Designing a nanobody against an importin N-terminal domain-containing protein

The target is an importin N-terminal domain-containing protein from fabids, possibly a single domain of it: MAAEKLRDLSQPIDVALLDATVAAFYGTGSKEERTAADQILRDLQNNPDMWLQVMHILQNTKNLNTKFFALQVLERVIKYRWNALPME

The starting nanobody, numbered sequentially along its chain, is: EVQLVESGGGLVQPGGSLRLSCAASGFTFSFAVTAWFRQAPGKEREGVSGIISDVGLTYYADSVKGRFTISSDNAKNTVYLQMNSLRPEDTAVYYCARGRLEDFLRGRFDKSAYWGKGTLVTVSS

The two are predicted to dock like this:
């Protein structure tokens, strides 16, 4: 599945491929197809470097489910960064 | 030119309410973080609440959760802080700050954001 390339975060994530993977997860394809998409998306969310991609995804997707996926990644980082602001 | 103007501060009795406004102009970047901070006399500045307007994510300090509500009107480039059930310990100068989401995520918000001049809130009988 071409979506396996999404796991390589050394370059900016391919947003069109991410959109397709998200669509496959929510689509009407076989259980095998939906499960494969789900596993890729879960692997991305668990990657500690994924938050670096959030801005790129949000700036380049028009897909609401993809935005929701990126926001799930973002929530984990927000709490940490908020507690670091501001230091007087 | 970039400006942030806070308004809505004043004197209010304990249990009262105020709504602060942070009007922004001159910002050209998307995915902004707008946040309210406060500083009471003799204390360090602390975060109160924040919002990422483009995606609607919000955050609240534990001390204000349930009493304060942050919201945005993107058409007016204005962020609001509705403060209910005010207590004397909420007395402070309230500042709004606005910066890029990418700077916030990288931990650079405090040095990269634009800051307003503040509006005084006094909660006293």
């Amino acid at each position: 599945m071409a979506a396996e390339k999404l796991r390589d975060l050394s370059q900016p994530i391919d947003v069109a491929l991410l959109d397709a993977t998200v669509a496959a997860f929510y689509g009407t394809g076989s259980k095998e197809e939906r499960t494969a998409a789900d596993q890729i998306l879960r692997d991305l969310q668990n990657n500690p470097d994924m938050w670096l991609q959030v801005m790129h995804i949000l700036q380049n997707t028009k897909n609401l489910n993809t935005k929701f996926f990126a926001l799930q990644v973002l929530e984990r980082v927000i709490k940490y960064r908020w507690n670091a602001l501001p230091m007087e | 030119e970039v400006q942030l103007v806070e308004s809505g501060g004043g004197l209010v009795q304990p249990g009262g309410s105020l709504r602060l406004s942070c009007a922004a102009s001159g910002f050209t970047f998307s995915f902004a973080v707008t946040a309210w901070f406060r500083q009471a006399p003799g204390k360090e500045r602390e975060g109160v609440s924040g919002i990422i307007s483009d995606v609607g994510l919000t955050y609240y300090a534990d001390s204000v959760k349930g009493r304060f509500t942050i919201s945005s009107d993107n058409a007016k480039n204005t962020v609001y802080l509705q403060m209910n059930s005010l207590r004397p310990e909420d007395t402070a100068v309230y500042y709004c700050a606005r910066g890029r989401l990418e700077d916030f995520l990288r931990g650079r918000f405090d040095k990269s954001a634009y800051w307003g001049k503040g509006t005084l809130v006094t909660v006293s009988s």

All structures and binding changes here are computed from modelled complexes rather than measured.

1. What happens when the starting binder takes Ile52Trp in CDR2 and Arg106Leu in CDR3? Prediction: The variant is a poorer predicted binder. Trp52 keeps isoleucine's contact with target Ile78 and also reaches target Trp82, while Leu106 lies against target Trp51 as arginine did. The contacts do not explain the decline, though leucine gives up the positive charge that can favor an aromatic face. The start remains the running best.

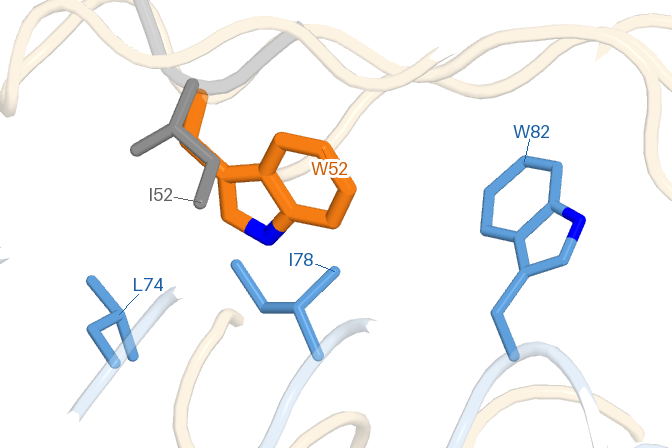
Ile52Trp is shown near target Leu74, Ile78 and Trp82, with the old side chain gray, the new one orange and target residues blue. Dashes in these pictures mark polar contacts in a single prediction; the text goes by what most predictions agree on, which may be fewer bonds.

2. How does the binder fare with Phe104Trp and Phe109Leu, both in CDR3? Prediction: It ranks worse, and neither mutation is kept. Phe104 rested against target Ile78, Arg81 and Trp82, and Phe109 against target Leu85. The variant cannot be placed reliably, so its contacts are unknown. Tryptophan may be too bulky for the space at 104.

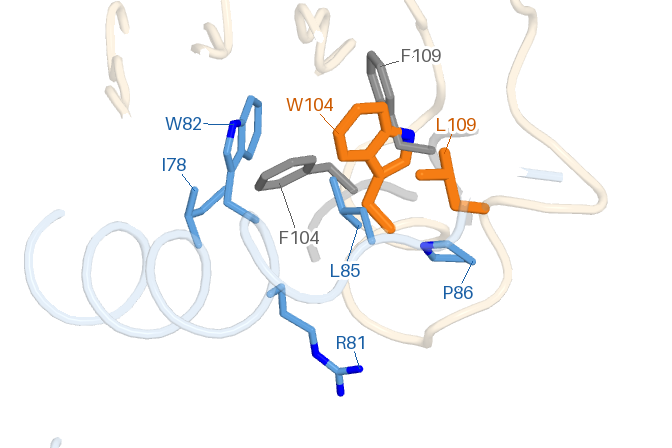
Phe104Trp and Phe109Leu are shown with target Ile78, Arg81, Trp82, Leu85 and Pro86.

3. What is the effect of the CDR3 pair Leu101Ala and Arg106Val? Prediction: Predicted affinity is lower, so the start stands. Leu101 covered target Met55, and Arg106 lay against target Trp51. The new binding geometry is uncertain, but both replacements are shorter and plausibly leave this hydrophobic helical surface less covered.

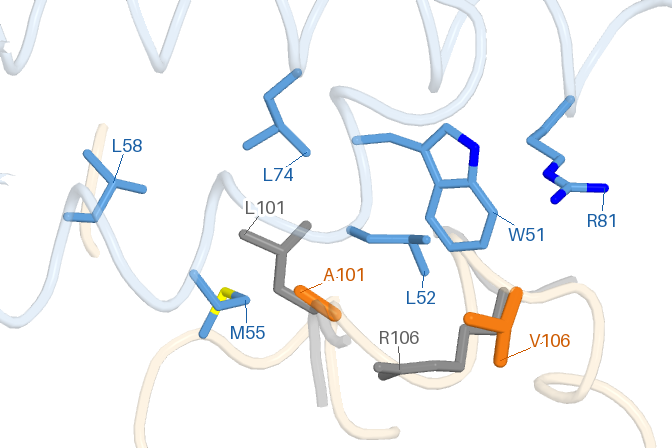
Leu101Ala and Arg106Val appear with target residues including Trp51, Met55 and Leu58.

4. Where do Phe104Ile and Arg106Pro leave the binder? Prediction: It comes out behind in the prediction, and both are dropped. No dependable model shows what replaces their contacts with target Ile78, Arg81, Trp82 and Trp51. Isoleucine lacks phenylalanine's flat ring and proline restricts the backbone, so either could disturb the fit of CDR3.

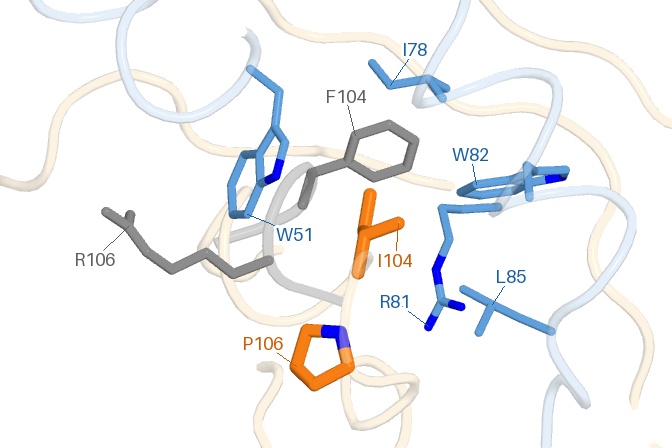
Phe104Ile and Arg106Pro are drawn with target Trp51, Ile78, Arg81, Trp82 and Leu85.

5. What follows from Gly50Met in CDR2 together with Phe109Leu? Prediction: The variant ranks about the same, and the running best is unchanged. Met50 settles against target Trp82, which glycine only grazed. However, Leu109 has no stable contact where phenylalanine met target Leu85, binder Leu57 loses target Leu74, and binder Arg106 loses target Trp51. Gains and losses may cancel.

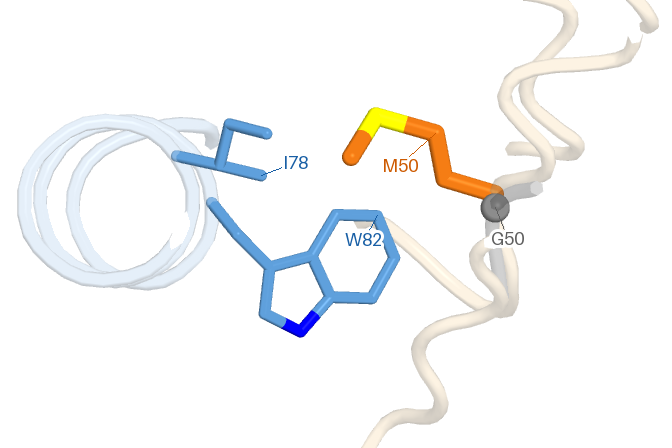
Gly50Met is shown beside target Ile78 and Trp82.

6. How do Ile52Val and Tyr59Ile, both in CDR2, affect binding? Prediction: This variant is a better predicted binder and becomes the running best. Tyr59 met target Trp82, whereas Ile59 meets both Trp82 and Ile78. The smaller Val52 largely withdraws from Ile78, and binder Leu57 gains target Glu75. A compact branched side chain may suit the helix at 59, though the two mutations cannot be judged separately.

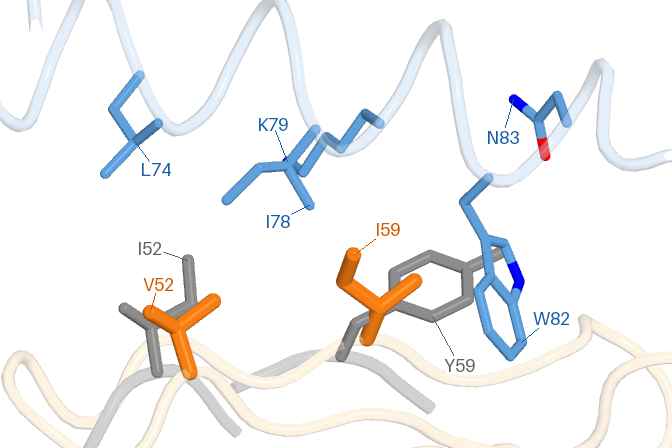
Tyr59Ile and Ile52Val appear with target residues including Ile78, Lys79 and Trp82.

7. What do Val55Leu and Leu57Phe in CDR2 do alongside Phe109Val in CDR3? Prediction: Predicted affinity is far lower, and none is retained. In the running best, Val55 touches target Leu71, Leu57 lies against target Leu74 and Glu75, and Phe109 only brushes target Leu85. The variant has no trustworthy placement. Enlarging two neighboring side chains may crowd CDR2 against the helix.

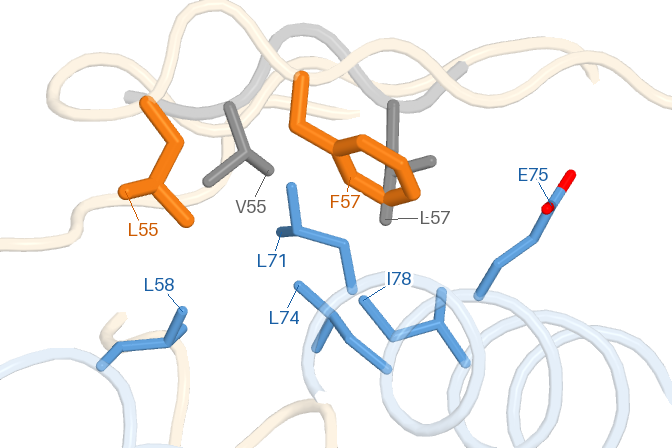
Leu57Phe and Val55Leu are shown with target Leu58, Leu71, Leu74, Glu75 and Ile78.

8. What happens when Val55Leu is combined with Arg106Ser and Phe109Pro? Prediction: The variant comes out ahead in the prediction, and all three mutations carry forward. Leu55 reaches target Leu58 as well as Leu71. Ser106 trades arginine's contact with target Trp51 for a backbone hydrogen bond to target Arg81, and Pro109 skims target Leu85 and Pro86. The binder also shifts: its framework Phe37 meets target Trp82, and its Arg45 touches target Met87 and hydrogen-bonds to the Leu85 backbone. Binder Phe31, Leu57 and Leu101 lose target Leu58, Glu75 and Met55, respectively. The new framework contacts may outweigh those losses. Since Leu55 is tolerated here, Phe57 or Val109 is the likelier problem in variant 7.

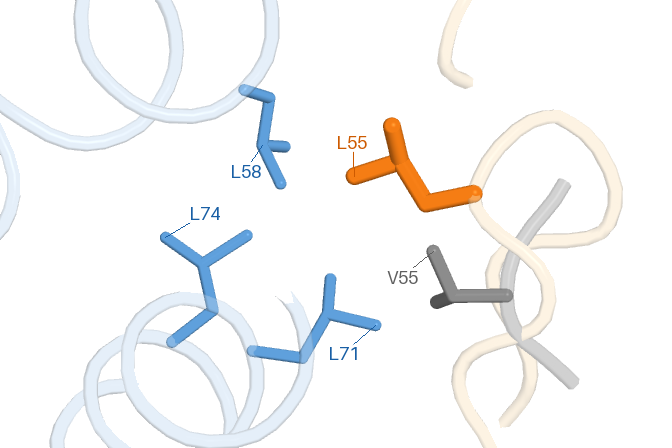
Val55Leu is drawn with target Leu58, Leu71 and Leu74.

9. How does the running best respond to Ile59Tyr and Ser106Arg, which restore two starting residues? Prediction: It ranks far worse, so both are discarded. Ile59 now nestles among target Glu75, Ile78, Lys79 and Trp82, and Ser106 makes its backbone bond to target Arg81. The variant's arrangement is uncertain, but tyrosine's ring may no longer fit now that the binder has shifted.

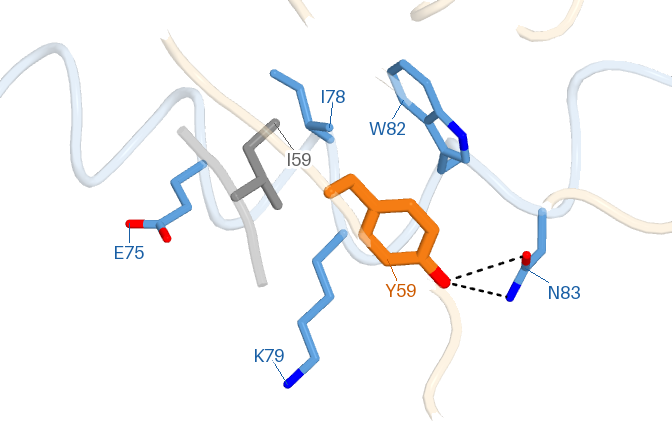
Ile59Tyr is shown among target Glu75, Ile78, Lys79, Trp82 and Asn83.

10. What comes of Ala35Ile in CDR1 and Ser112Lys in CDR3? Prediction: Predicted affinity is essentially unchanged, and variant 8 remains the running best. Ile35 makes fuller contact with target Trp82 than alanine did, while position 112 has no lasting target contact either way. Binder Phe104 gains target Arg81, but binder Leu55 loses target Leu71. As in variant 5, added bulk against Trp82 comes with no net predicted gain.

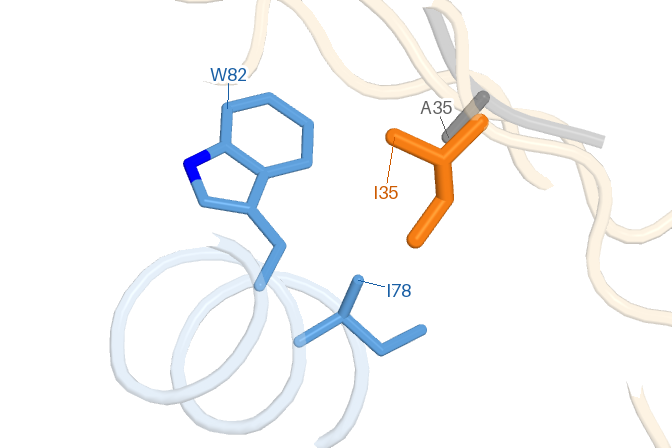
Ala35Ile appears beside target Ile78 and Trp82.

11. What is the outcome of Phe31Leu in CDR1 with Ala113Val in CDR3? Prediction: The pair is predicted to boost binding, making this the running best. Leu31 keeps the contact with target Met55. Position 113 stays peripheral, grazing target Leu85 instead of Glu88, and binder Ala35 closes on target Trp82. Leucine may fit the flexible methionine well, but these small contact changes do not clearly explain the gain.

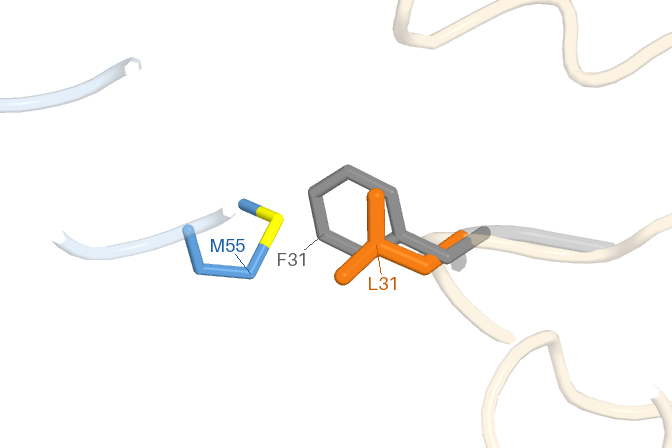
Phe31Leu is shown with target Met55.

12. How do the CDR3 mutations Asp110Glu and Lys111Arg fare? Prediction: The variant ranks level with the running best and is not adopted. Neither position holds a steady target contact before or after, although binder Pro109 moves onto target Pro86. Little effect is expected from swaps that preserve charge away from the binding surface.

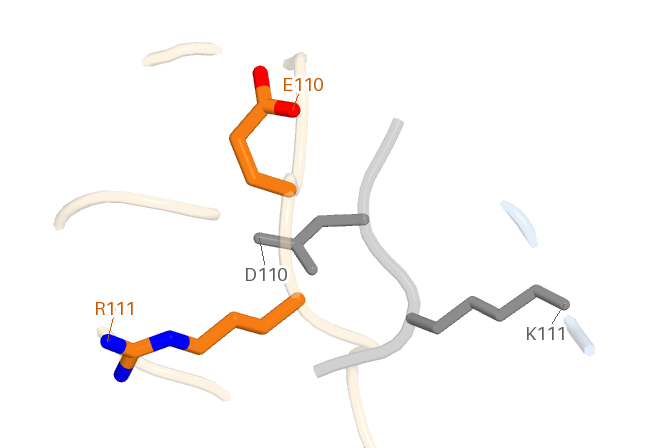
Asp110Glu and Lys111Arg are shown with the old binder overlaid on the new pose and no target residue near enough to draw.

13. What do Phe104Tyr and Leu105Glu do in CDR3? Prediction: The variant is a much poorer predicted binder and is set aside. Phe104 touches target Ile78 and Leu85. Leu105 sits among target Trp51, Leu74, Val77 and Ile78, with its backbone hydrogen-bonded to target Arg81. The new complex cannot be modelled with confidence. Burying glutamate's charge in that nonpolar pocket is probably costly, and tyrosine's hydroxyl may add to the penalty.

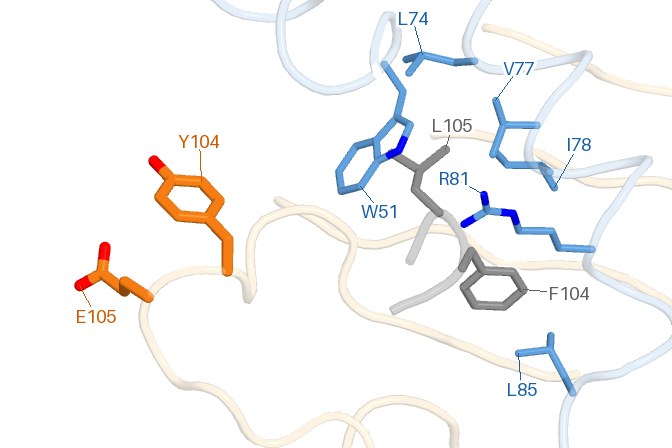
Leu105Glu and Phe104Tyr are overlaid on the earlier design's pose, with target Trp51, Leu74, Val77, Ile78, Arg81 and Leu85.

14. What happens with Ile59Tyr, Ser106Arg and Asp110Leu together? Prediction: The variant falls far behind in the prediction, leaving variant 11 as the running best. Again, no reliable structure shows what replaces Ile59's contacts along the target helix or Ser106's bond to target Arg81. Asp110 had no steady contact to lose, so the pair shared with variant 9 is the likely cause.

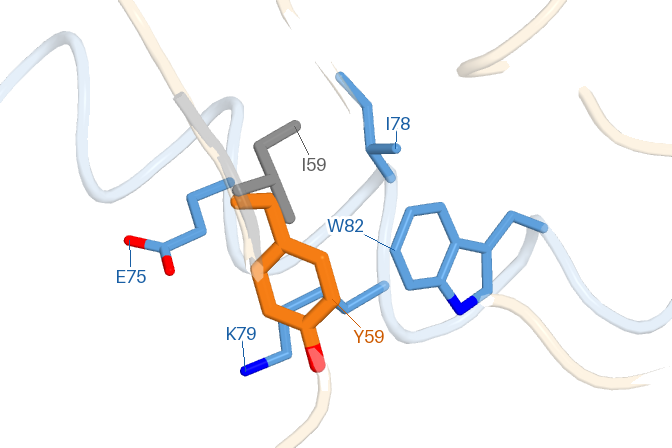
Ile59Tyr is overlaid on the earlier design's pose, beside target Glu75, Ile78, Lys79 and Trp82.

15. Where does the combination of Ile59Arg, Leu105Val and Asp110Phe rank? Prediction: It ranks far worse, and nothing carries forward. Its placement is uncertain, so any explanation is inference. Arginine would bring a positive charge near target Lys79, and valine may be too short to fill the pocket between target Trp51 and Ile78. Phe110 replaces a residue with no stable target contact.

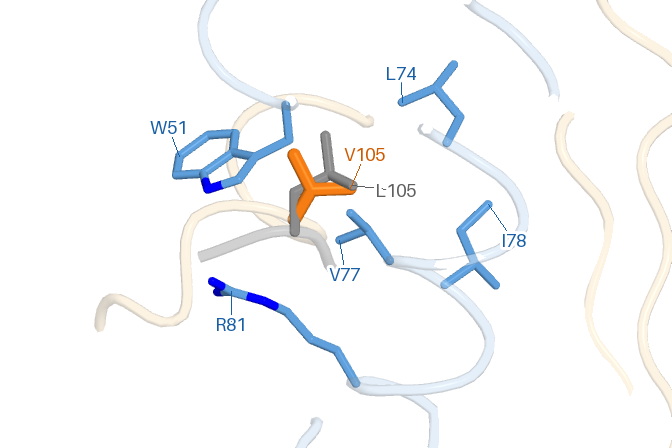
Leu105Val is drawn with target Trp51, Leu74, Val77, Ile78 and Arg81.

16. What is the effect of Ala35Glu in CDR1 and Gly107Ser in CDR3? Prediction: They are predicted to diminish binding and are not kept. Glu35 hydrogen-bonds to target Trp82 in place of alanine's nonpolar contact, while Ser107, like glycine, just brushes target Arg81. Binder Phe37 gains target Leu85 and binder Leu101 gains target Leu74. However, binder Gly47 loses its backbone bond to target Asn83, Phe104 loses target Ile78, and Leu105 loses target Leu74. The new hydrogen bond may not repay the cost of burying a charge.

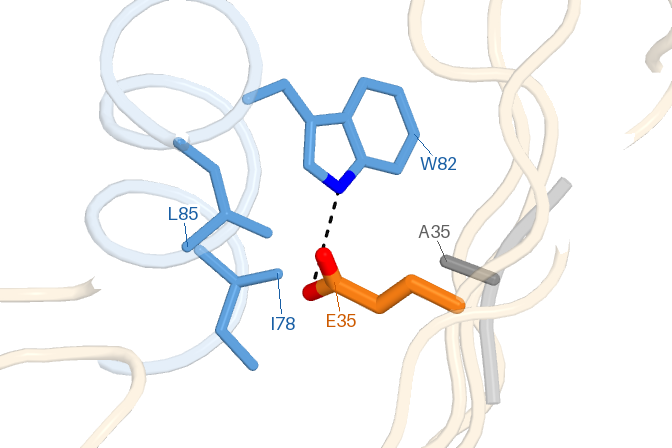
Ala35Glu appears with target Ile78, Trp82 and Leu85.

17. How does the binder fare with Leu105Arg and Ser106Asp? Prediction: Predicted affinity is much lower, and the running best stands. Both original residues bond to target Arg81 through the backbone, and Leu105 fills the nonpolar pocket. The variant yields no dependable structure. Taken with variant 13, this suggests that the pocket disfavors either charge, although Asp106 may contribute.

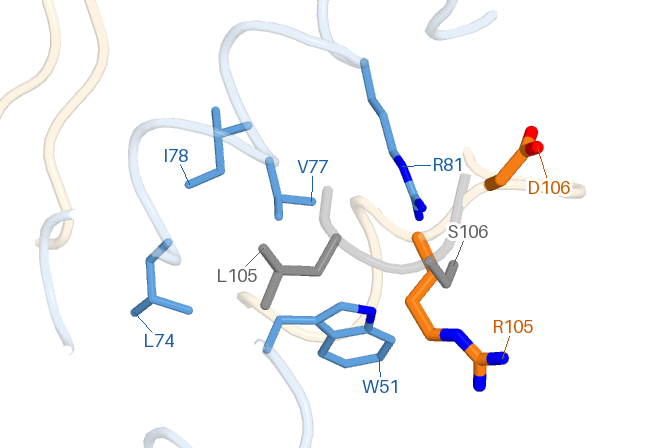
Leu105Arg and Ser106Asp are overlaid on the earlier design's pose, with target Trp51, Leu74, Val77, Ile78 and Arg81.

18. What follows from Leu105Phe and Lys111Asn? Prediction: The variant is a poorer predicted binder, so neither mutation stays. Phe105 keeps leucine's pocket contacts and its backbone bond to target Arg81, and Asn111 newly grazes target Leu85 and Pro86. Binder Leu57 gains target Glu75 and binder Leu101 gains target Leu74, but binder Phe104 loses target Ile78. The pocket appears to admit the larger ring, perhaps at the cost of displacing its neighbor.

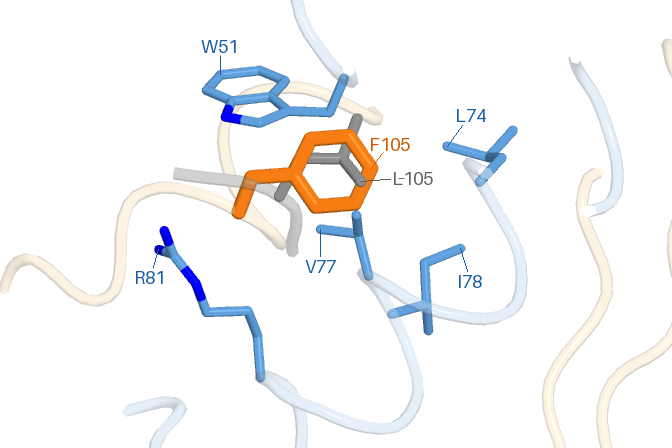
Leu105Phe is shown among target Trp51, Leu74, Val77, Ile78 and Arg81.

19. What happens with Val33Met in CDR1 and Ser106Arg in CDR3? Prediction: The variant ranks better and becomes the running best. Met33 reaches target Ile78, where valine had no steady contact. Arg106 exchanges serine's backbone bond to target Arg81 for contact with target Trp51, which binder Glu102 now touches too. Binder Ala35 loses target Trp82, and binder Phe104 loses target Ile78. Methionine's reach and arginine's suitability for an aromatic face could both help. This result also points to Tyr59 as the likelier problem in variants 9 and 14.

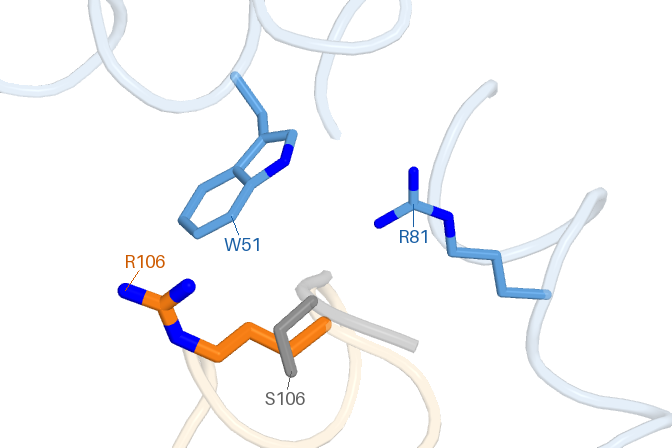
Ser106Arg is drawn with target Trp51 and Arg81.

Variant 19 is the best design overall, with a confidently modelled interface and far higher predicted affinity than the start. It carries Phe31Leu, Val33Met, Ile52Val, Val55Leu, Tyr59Ile, Phe109Pro and Ala113Val, with position 106 back to arginine.

Its sequence is: EVQLVESGGGLVQPGGSLRLSCAASGFTFSLAMTAWFRQAPGKEREGVSGIVSDLGLTIYADSVKGRFTISSDNAKNTVYLQMNSLRPEDTAVYYCARGRLEDFLRGRPDKSVYWGKGTLVTVSS

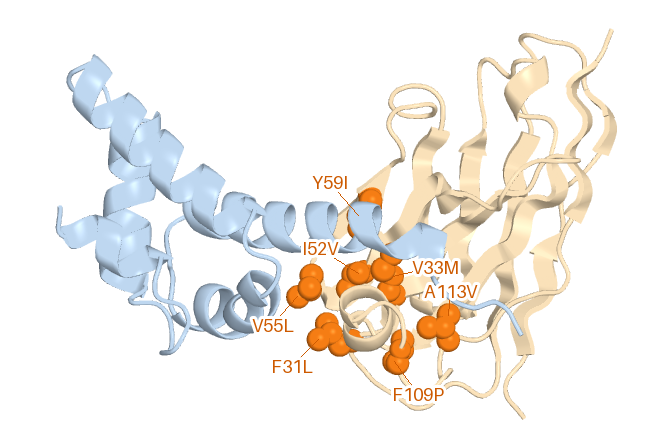
The final complex shows the target in pale blue, the binder in pale orange and side chains that differ from the start as orange spheres.

Against this target, the predictions favor medium-sized hydrophobic side chains along the helical surface. Binder Leu105 fills the pocket of target Trp51, Leu74, Val77 and Ile78 and bonds through its backbone to target Arg81. Binder Ile59 fits among target Glu75, Ile78, Lys79 and Trp82. Leucines at binder positions 55 and 57 cover target Leu71 and Leu74, while binder Leu31 meets target Met55 and binder Met33 reaches target Ile78. Phenylalanine is favored at binder position 104, beside target Leu85, and the long side chains of binder Arg106 and Glu102 lie against target Trp51.

The predictions also favor keeping the framework contacts. Binder Phe37 meets target Trp82, and binder Arg45, Tyr95 and Trp115 surround target Met87, with Arg45 and Trp115 hydrogen-bonding to that loop's backbone. Binder Gly47 and Tyr60 make backbone bonds to target Asn83 and Lys79, and binder Asp62 forms a salt bridge with Lys79, although binder Lys65 puts a like charge nearby.

The predictions disfavor charge or a change of size at binder position 105, replacement of Phe104, glutamate at 35, large aromatics at 52 and 57, and tyrosine or arginine at 59 once the binder has shifted. Extra bulk against target Trp82 and conservative swaps at binder positions 110 and 111 bring no predicted benefit. Because every variant combines mutations, these preferences for individual positions remain inferences.